An arginine on a strand of this target sits between two surfaces: a run of strand residues near the N-terminus, and a proline-bearing loop that leads into a short helix. The target is a PDZ domain-containing protein from Hexacorallia, possibly just one domain of it, and the binder is a nanobody. Every structure and outcome here comes from computation, and none from experiment.

Target sequence: MASSEVFQVVLSGGAPWGFRLQGGKDFRAPLKIAKVEQGSKAERAGIRPNLYVRSINNDPCETMSHGDALNNIKRTGTNLNLLLCK

Starting nanobody: QVQLVESGGGSVQAGGSLRLSCAASGVTSPINRQGWFRQAPGKQREFVAAINVLTGPPYYADSVKGRFTITRDNAKNTMYLQMDSLKPEDTAVYYCNAIVSRNAGYYYEYWGQGTQVTVSS

Predicted complex (target, then binder):
């Protein structure tokens, strides 16, 4: 069975993180990074547009509406743990 | 290399039960997450259930909550999906999935070949 790469990014220091999401269960589309602000924590950590988000703080994104994902991110405090793939 | 093999699929009347198994072999690094996805004819593959191996608890799609239970036997590297109160809408090919550590912060994702579940009314 072919494998694919999945990678972890941990952002520190609290919001703002510097990325915007699109998609989610309610849009019938996978959750992914839509935009990354120049100079942001997200950009410096190597986050780029069009990466798929597989988990937020260890919660699988497949069960999340767009709003669920935003709420998960809001609750994170000073560290945000993302599992991403291309 | 990692191989995932599903078993336990079959045909059952609505209201019945089935138990799927997913045996993982060739695993030399820790498994981070295992789960089940399904694909019905003419539909996109959808998430069913997952378990984070170290942190639990399990996660379920809304359509299966209360009816399906995912469990894992750590000693056997085998994951199970107990499917109760089956409905015709549960008819699909069920795929097991695993995310396995490669090195710090990097993982490989593997898929099984699938097992057919058919629920007749």
């Amino acid at each position: 069975m072919a494998s694919s790469e999945v990678f972890q990014v941990v952002l520190s220091g609290g919001a703002p993180w510097g990325f915007r999401l699109q998609g989610g269960k309610d849009f019938r589309a996978p959750l992914k990074i839509a935009k990354v602000e120049q100079g942001s924590k997200a950009e410096r950590a190597g986050i780029r547009p069009n990466l798929y988000v597989r988990s937020i703080n260890n919660d699988p994104c497949e069960t999340m509406s767009h709003g669920d994902a935003l709420n998960n991110i809001k609750r994170t405090g000073t560290n945000l743990n993302l599992l991403l793939c291309k | 290399q990692v191989q995932l093999v599903e078993s336990g699929g079959g045909s059952v009347q609505a209201g019945g039960s089935l138990r799927l198994s997913c045996a993982a072999s060739g695993v030399t690094s820790p498994i981070n997450r295992q789960g089940w996805f399904r694909q019905a004819p003419g539909k996109q593959r959808e998430f069913v259930a997952a378990i984070n191996v170290l942190t639990g608890p399990p996660y379920y799609a809304d359509s299966v909550k209360g009816r399906f239970t995912i469990t894992r036997d750590n000693a056997k590297n085998t994951m199970y999906l107990q499917m109760d109160s089956l409905k015709p809408e549960d008819t699909a090919v069920y795929y097991c999935n695993a995310i396995v550590s490669r090195n710090a912060g990097y993982y490989y994702e593997y898929w099984g070949q699938g097992t057919q579940v058919t629920v007749s009314s």

Numbering runs sequentially along each chain, not by an antibody scheme, and all substitutions are in the binder. At the start, CDR3 Gly105, Tyr107 and Glu109 form backbone hydrogen bonds with target Gln8, Val6 and Ser4, like neighboring strands in a sheet. CDR1 and CDR2 meet the loop around target Pro60, and framework residues rest against the helix. Each step is compared with the working design, the best one so far.

With p.Arg33Tyr and p.Tyr108Ser, the nanobody is predicted to bind more weakly. CDR1 Arg33 had packed on target Pro60, close to the like charge of target Arg54, while CDR3 Tyr108 lay against target Ser3 and Glu5. The variant cannot be placed reliably, so neither substitution can be singled out.

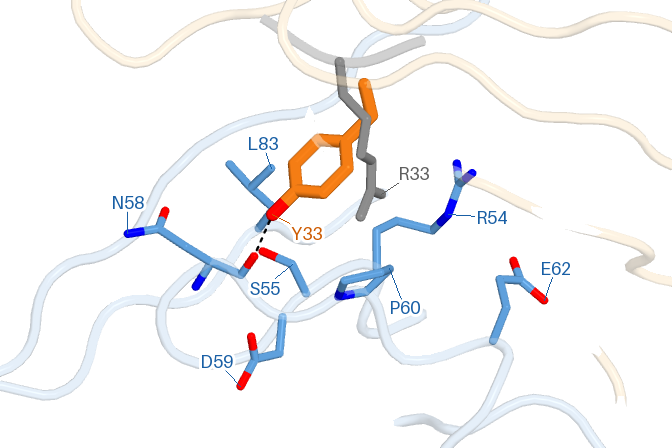
Binder p.Arg33Tyr near target Arg54, Pro60 and Glu62, with the old side chain gray, the new one orange and target residues blue. Dashes in these pictures mark polar contacts in a single prediction; only those that persist from model to model count as bonds in the text.

Combining p.Tyr59Phe, p.Tyr107Lys and p.Tyr108Gly also weakens predicted binding, and the pose is uncertain. In CDR2, phenylalanine lacks the hydroxyl that presumably made Tyr59's hydrogen bond to target Asp59. In CDR3, lysine replaces a ring that covered hydrophobic target Val6 and Leu83, and glycine may loosen the strand.

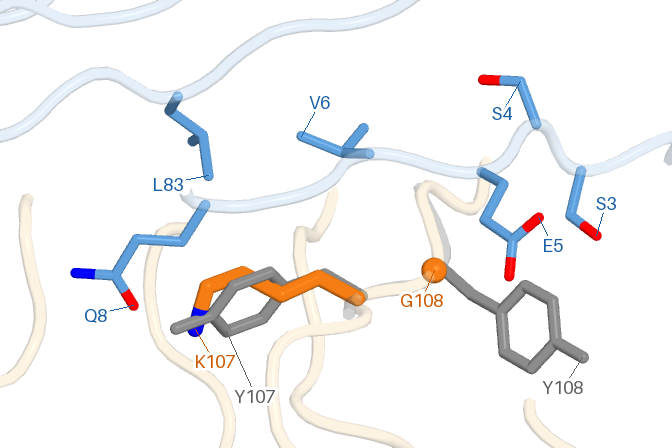
Binder p.Tyr107Lys and p.Tyr108Gly beside target Glu5, Val6 and Leu83.

The CDR3 pair p.Glu109Pro and p.Tyr110Asp is predicted to bind far more weakly, with no dependable pose. Glu109 had both paired with the backbone of target Ser4 and formed a salt bridge with target Arg54. Proline has neither an amide hydrogen nor a charge, so it probably suits neither role. Aspartate also removes the ring that rested on target Ser3.

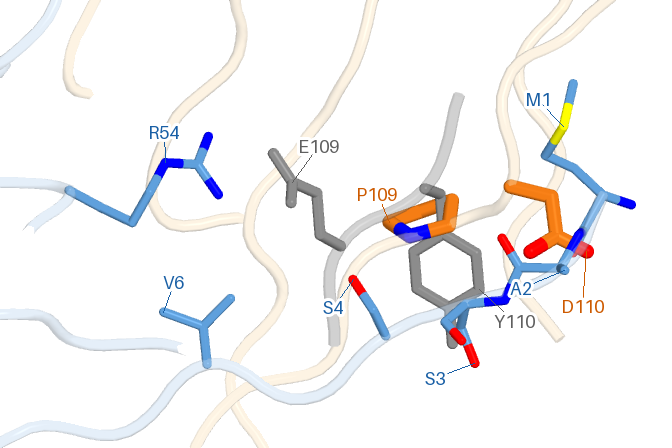
Binder p.Glu109Pro and p.Tyr110Asp, overlaid on the earlier pose, with target Ser3, Ser4 and Arg54.

Introducing p.Leu54Glu and p.Tyr106Arg gives far tighter predicted binding, and both enter the working design. CDR2 position 54 has no steady contact before or after, and CDR3 Arg106 packs on target Phe7 as the tyrosine did. Arginine can lie well against an aromatic ring and may complement nearby target Glu5, but the contacts do not account for so large a gain.

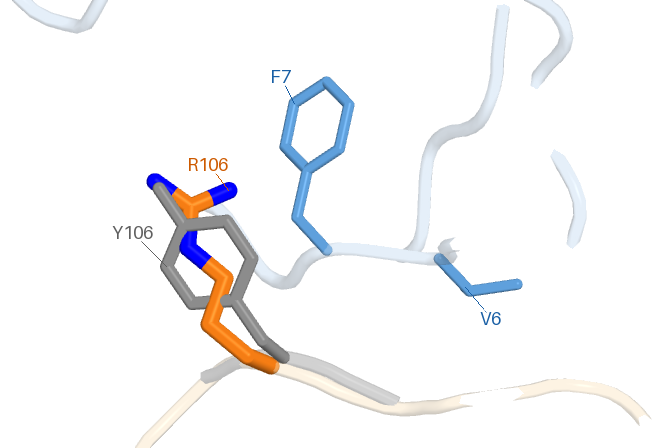
Binder p.Tyr106Arg beside target Val6 and Phe7.

After p.Gln34Met and p.Asn52Ile, the design is predicted to bind more tightly, and both are kept. CDR2 position 52 trades a hydrogen bond to the backbone of target Asn58 for packing on target Pro60, whose nonpolar ring suits isoleucine. CDR1 position 34 makes no steady contact either way, but neighboring Arg33 gains a salt bridge with target Glu62. Either substitution could be responsible.

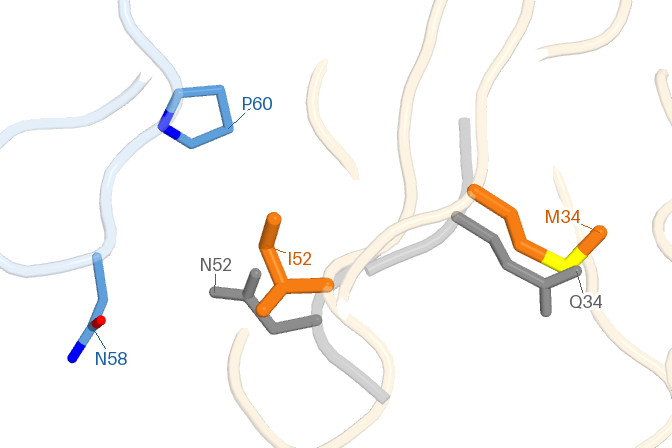
Binder p.Asn52Ile and p.Gln34Met, shown with target Asn58 and Pro60.

The step to p.Pro58Thr and p.Arg102Lys leaves predicted binding about the same, so the working design stands. CDR2 position 58 stays clear of the target. CDR3 Arg102 had a salt bridge with target Glu5, which lysine only grazes, suggesting that this bridge adds little.

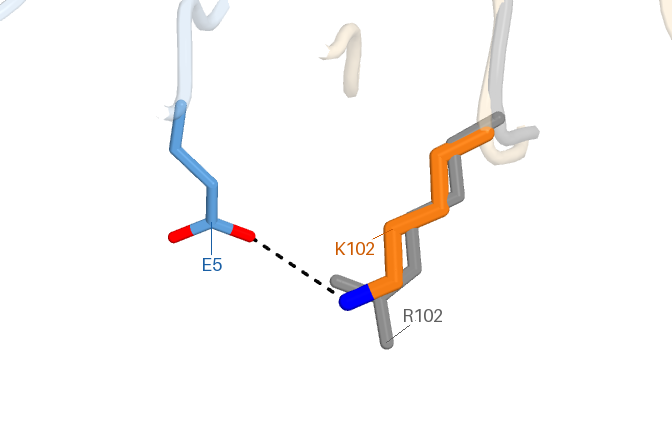
Binder p.Arg102Lys and target Glu5.

A variant carrying p.Ile99Glu and p.Tyr107Glu is predicted to bind far more weakly and finds no convincing pose. In CDR3, Ile99 had brushed target Arg54 and Leu83, and Tyr107 had covered target Val6 and Leu83. Two carboxylates are probably costly to bury against this largely hydrophobic patch, even with an arginine nearby.

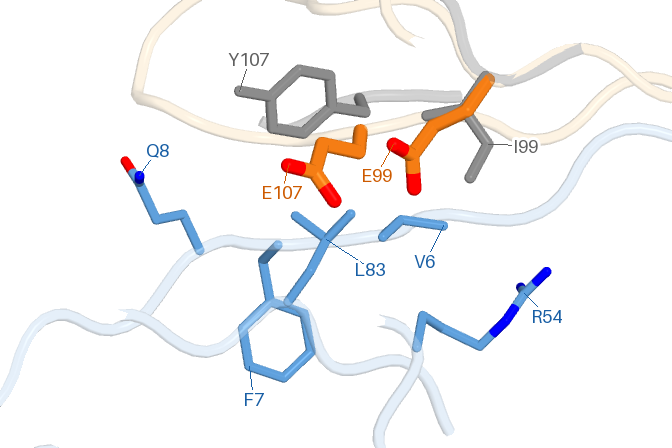
Binder p.Tyr107Glu and p.Ile99Glu, overlaid on the earlier pose, with target Val6, Arg54 and Leu83.

Together, p.Pro57Lys, p.Asn103Arg and p.Tyr108Ser tighten predicted binding, and all three carry forward. CDR2 Lys57 just reaches target Asp59, on which binder Tyr59 regains packing, while CDR3 position 103 remains without a steady contact. Ser108 gives up the tyrosine's packing on target Glu5 and only skims target Ser4. Added positive charge may suit this acidic surface. The ring at 108 appears dispensable, which points toward p.Arg33Tyr as the trouble in the first step.

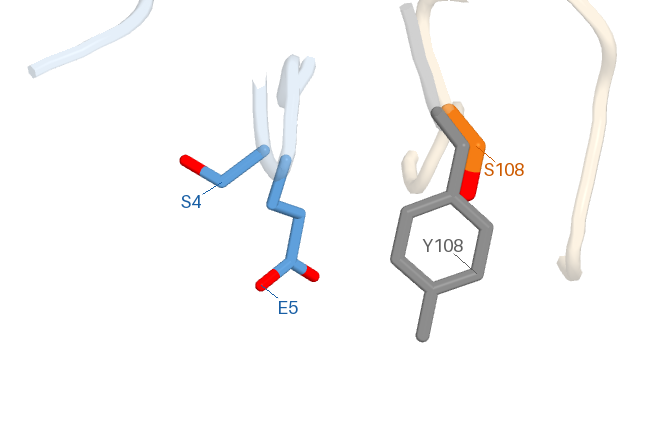
Binder p.Tyr108Ser beside target Ser4 and Glu5.

Predicted binding becomes far weaker with p.Arg33Met and p.Tyr59Asn, and no trustworthy pose emerges. Methionine cannot reproduce Arg33's salt bridge with target Glu62. Asparagine is probably too short to replace Tyr59, which hydrogen-bonded to target Asp59 and packed on both that residue and target Pro60.

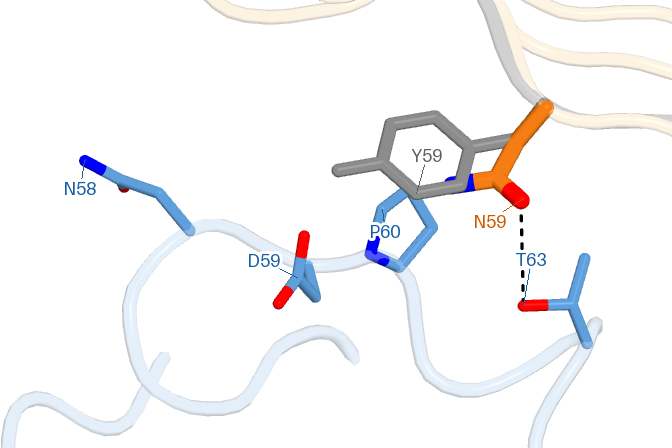
Binder p.Tyr59Asn with target Asp59, Pro60 and Thr63.

Pairing p.Ile52Pro with p.Tyr59Asn yields a design predicted to bind more weakly. Both new residues still pack on target Pro60, but Asn59 loses target Asp59 and hydrogen-bonds to target Thr63 instead. Binder Glu54 also gains a hydrogen bond to target Asn58. These bonds apparently do not make up for the lost tyrosine, or for any strain that proline brings to CDR2.

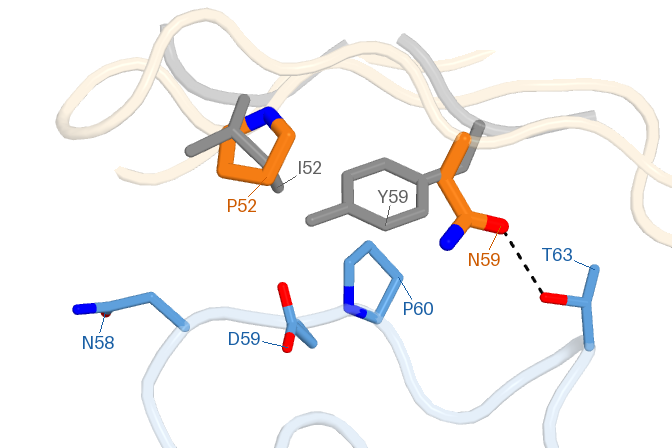
Binder p.Tyr59Asn and p.Ile52Pro with target Asn58, Asp59, Pro60 and Thr63.

With p.Pro58Thr, p.Val100Ile and p.Arg102Lys, predicted binding is essentially unchanged, and none is kept. In the working design, CDR3 Arg102 no longer holds target Glu5, and none of these positions has a steady contact before or after, which fits the neutral result.

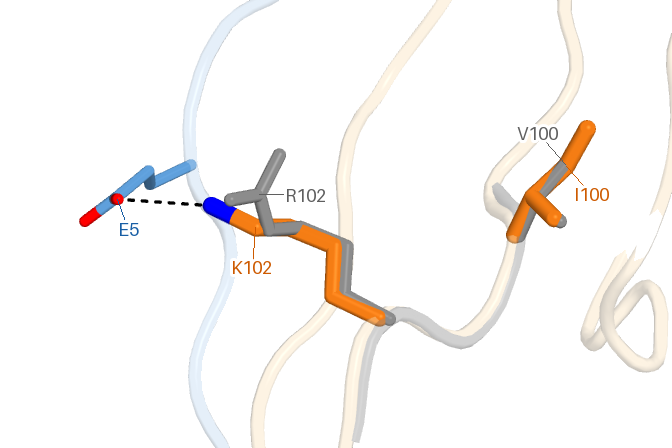
Binder p.Arg102Lys and p.Val100Ile, shown with target Glu5.

The CDR1 substitutions p.Asn32Leu and p.Arg33Gly make predicted binding far weaker. Leu32 merely brushes target Leu83, as asparagine did, whereas Gly33 loses all steady contact, including the salt bridge with target Glu62. Relief from the like charge of target Arg54 and an added hydrogen bond from binder Glu109 to target Ser4 do not compensate. Losing the arginine is the likelier cause.

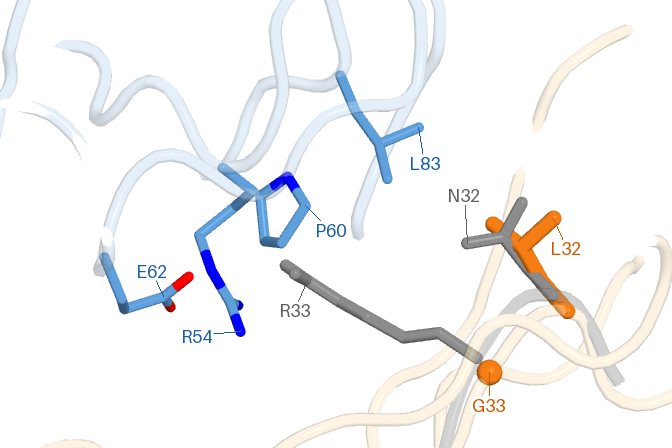
Binder p.Arg33Gly and p.Asn32Leu with target Arg54, Pro60, Glu62 and Leu83.

Making p.Ile52Thr and p.Gly105Phe scarcely alters predicted binding, and the working design stays. Threonine, branched like isoleucine, still packs on target Pro60. Phe105 keeps the backbone hydrogen bond with target Gln8 and adds packing on it. Both may be tolerated, or a gain may offset a loss.

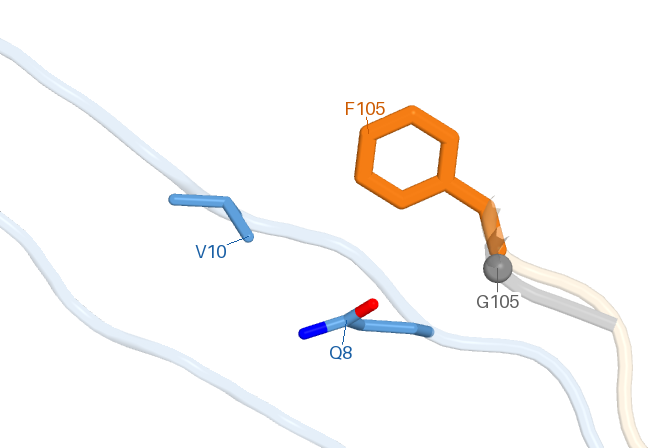
Binder p.Gly105Phe beside target Gln8 and Val10.

When p.Ile52His joins p.Tyr59Leu, the nanobody is predicted to bind far more weakly. His52 loses the packing on target Pro60. Leu59 packs on target Pro60 and Thr63, but its side chain cannot hydrogen-bond to target Asp59. CDR2 thus loses two holds on the same loop, a plausible reason for the drop.

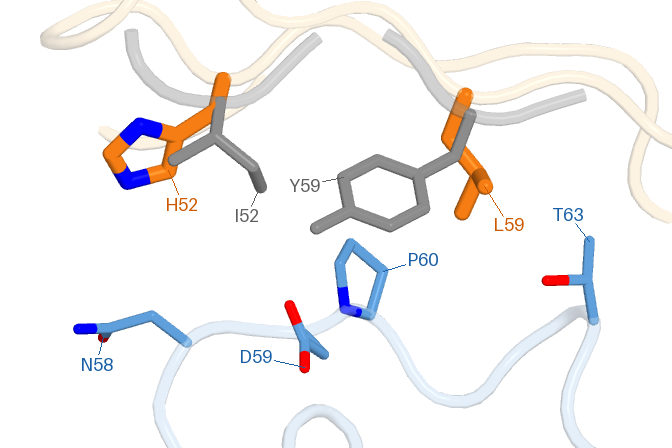
Binder p.Tyr59Leu and p.Ile52His with target Asp59, Pro60 and Thr63.

The combination of p.Ser29Leu, p.Arg33Ile and p.Ile52Thr is predicted to bind far more weakly. CDR1 position 29 has no steady contact either way, and Thr52 now only grazes target Asn58 and Pro60. Ile33 packs on target Pro60 but cannot bridge to target Glu62, suggesting that hydrophobic contact alone does not replace the arginine.

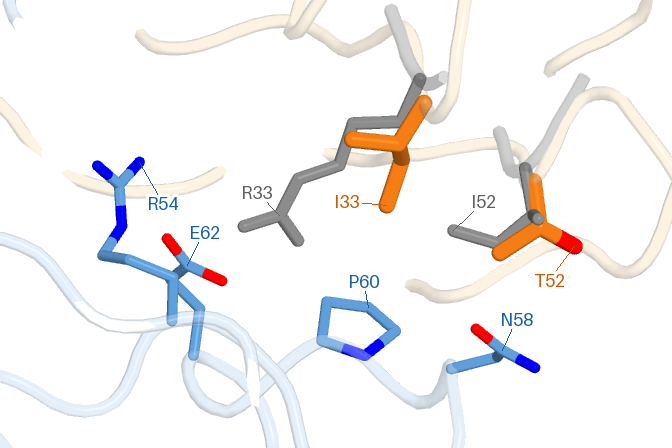
Binder p.Arg33Ile and p.Ile52Thr with target Arg54, Asn58, Pro60 and Glu62.

Adding p.Ser29Leu and p.Ser101Leu produces tighter predicted binding, and both join the working design. Neither CDR1 position 29 nor CDR3 position 101 touches the target steadily before or after. The leucines might stabilize the loops, but the contacts offer no explanation.

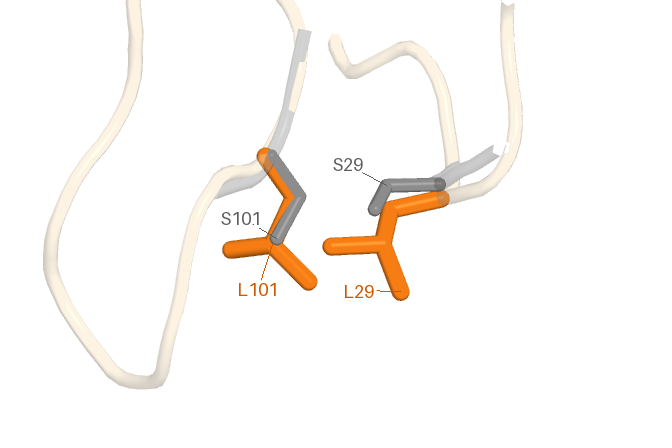
Binder p.Ser29Leu and p.Ser101Leu, with no target residue near enough to draw.

With p.Asn32Asp and p.Glu109Trp, predicted binding is far weaker and the pose is unresolved. Tryptophan puts a bulky neutral ring where Glu109 formed its salt bridge with target Arg54. Aspartate brings charge to a CDR1 position that skimmed hydrophobic target Leu83. Either could contribute.

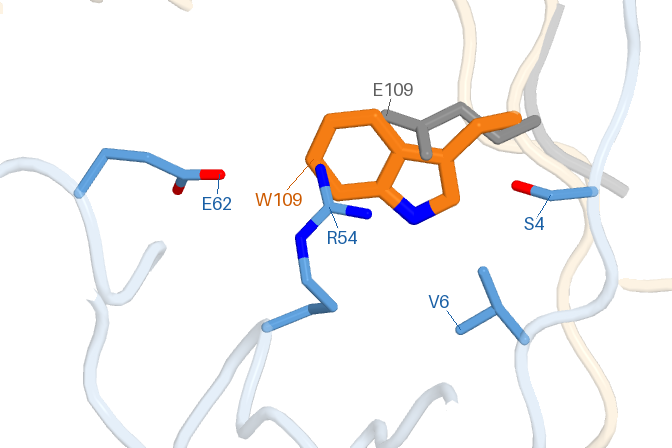
Binder p.Glu109Trp, overlaid on the earlier pose, with target Ser4, Val6, Arg54 and Glu62.

The best design overall carries p.Ser29Leu, p.Gln34Met, p.Asn52Ile, p.Leu54Glu, p.Pro57Lys, p.Ser101Leu, p.Asn103Arg, p.Tyr106Arg and p.Tyr108Ser. It is predicted to bind far more tightly than the start, with a confidently modelled interface. Here binder Arg106 forms a salt bridge with target Glu5, and binder Arg33 also hydrogen-bonds to the backbone of target Arg54.

Final nanobody: QVQLVESGGGSVQAGGSLRLSCAASGVTLPINRMGWFRQAPGKQREFVAAIIVETGKPYYADSVKGRFTITRDNAKNTMYLQMDSLKPEDTAVYYCNAIVLRRAGRYSEYWGQGTQVTVSS

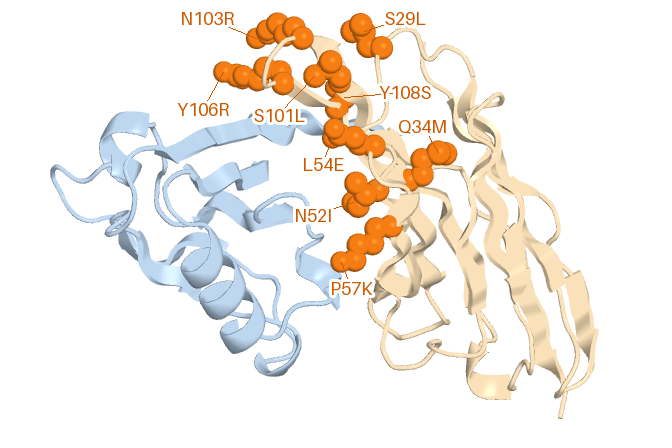
The final complex, with the target pale blue, the binder pale orange and side chains that differ from the start as orange spheres.

For this target, the predictions favor a CDR3 strand whose backbone pairs with target Ser4, Val6 and Gln8. Along it, they favor arginine at binder position 106 for target Phe7 and Glu5, an aromatic ring at 107 over target Val6 and Leu83, and glutamate at 109 for target Arg54. Position 108 can be small. Around target Pro60, they favor arginine at binder position 33 to reach target Glu62, a compact branched side chain at 52, and tyrosine at 59 to bond with target Asp59. Framework Phe37 and Phe47 against target Glu62, and binder Asp62 opposite target Lys25, persist but were never varied.

The predictions argue against charge at binder position 107, proline or tryptophan at 109, and removing Arg33 or Tyr59. Because substitutions always came in groups, these preferences are inferences from recurring patterns.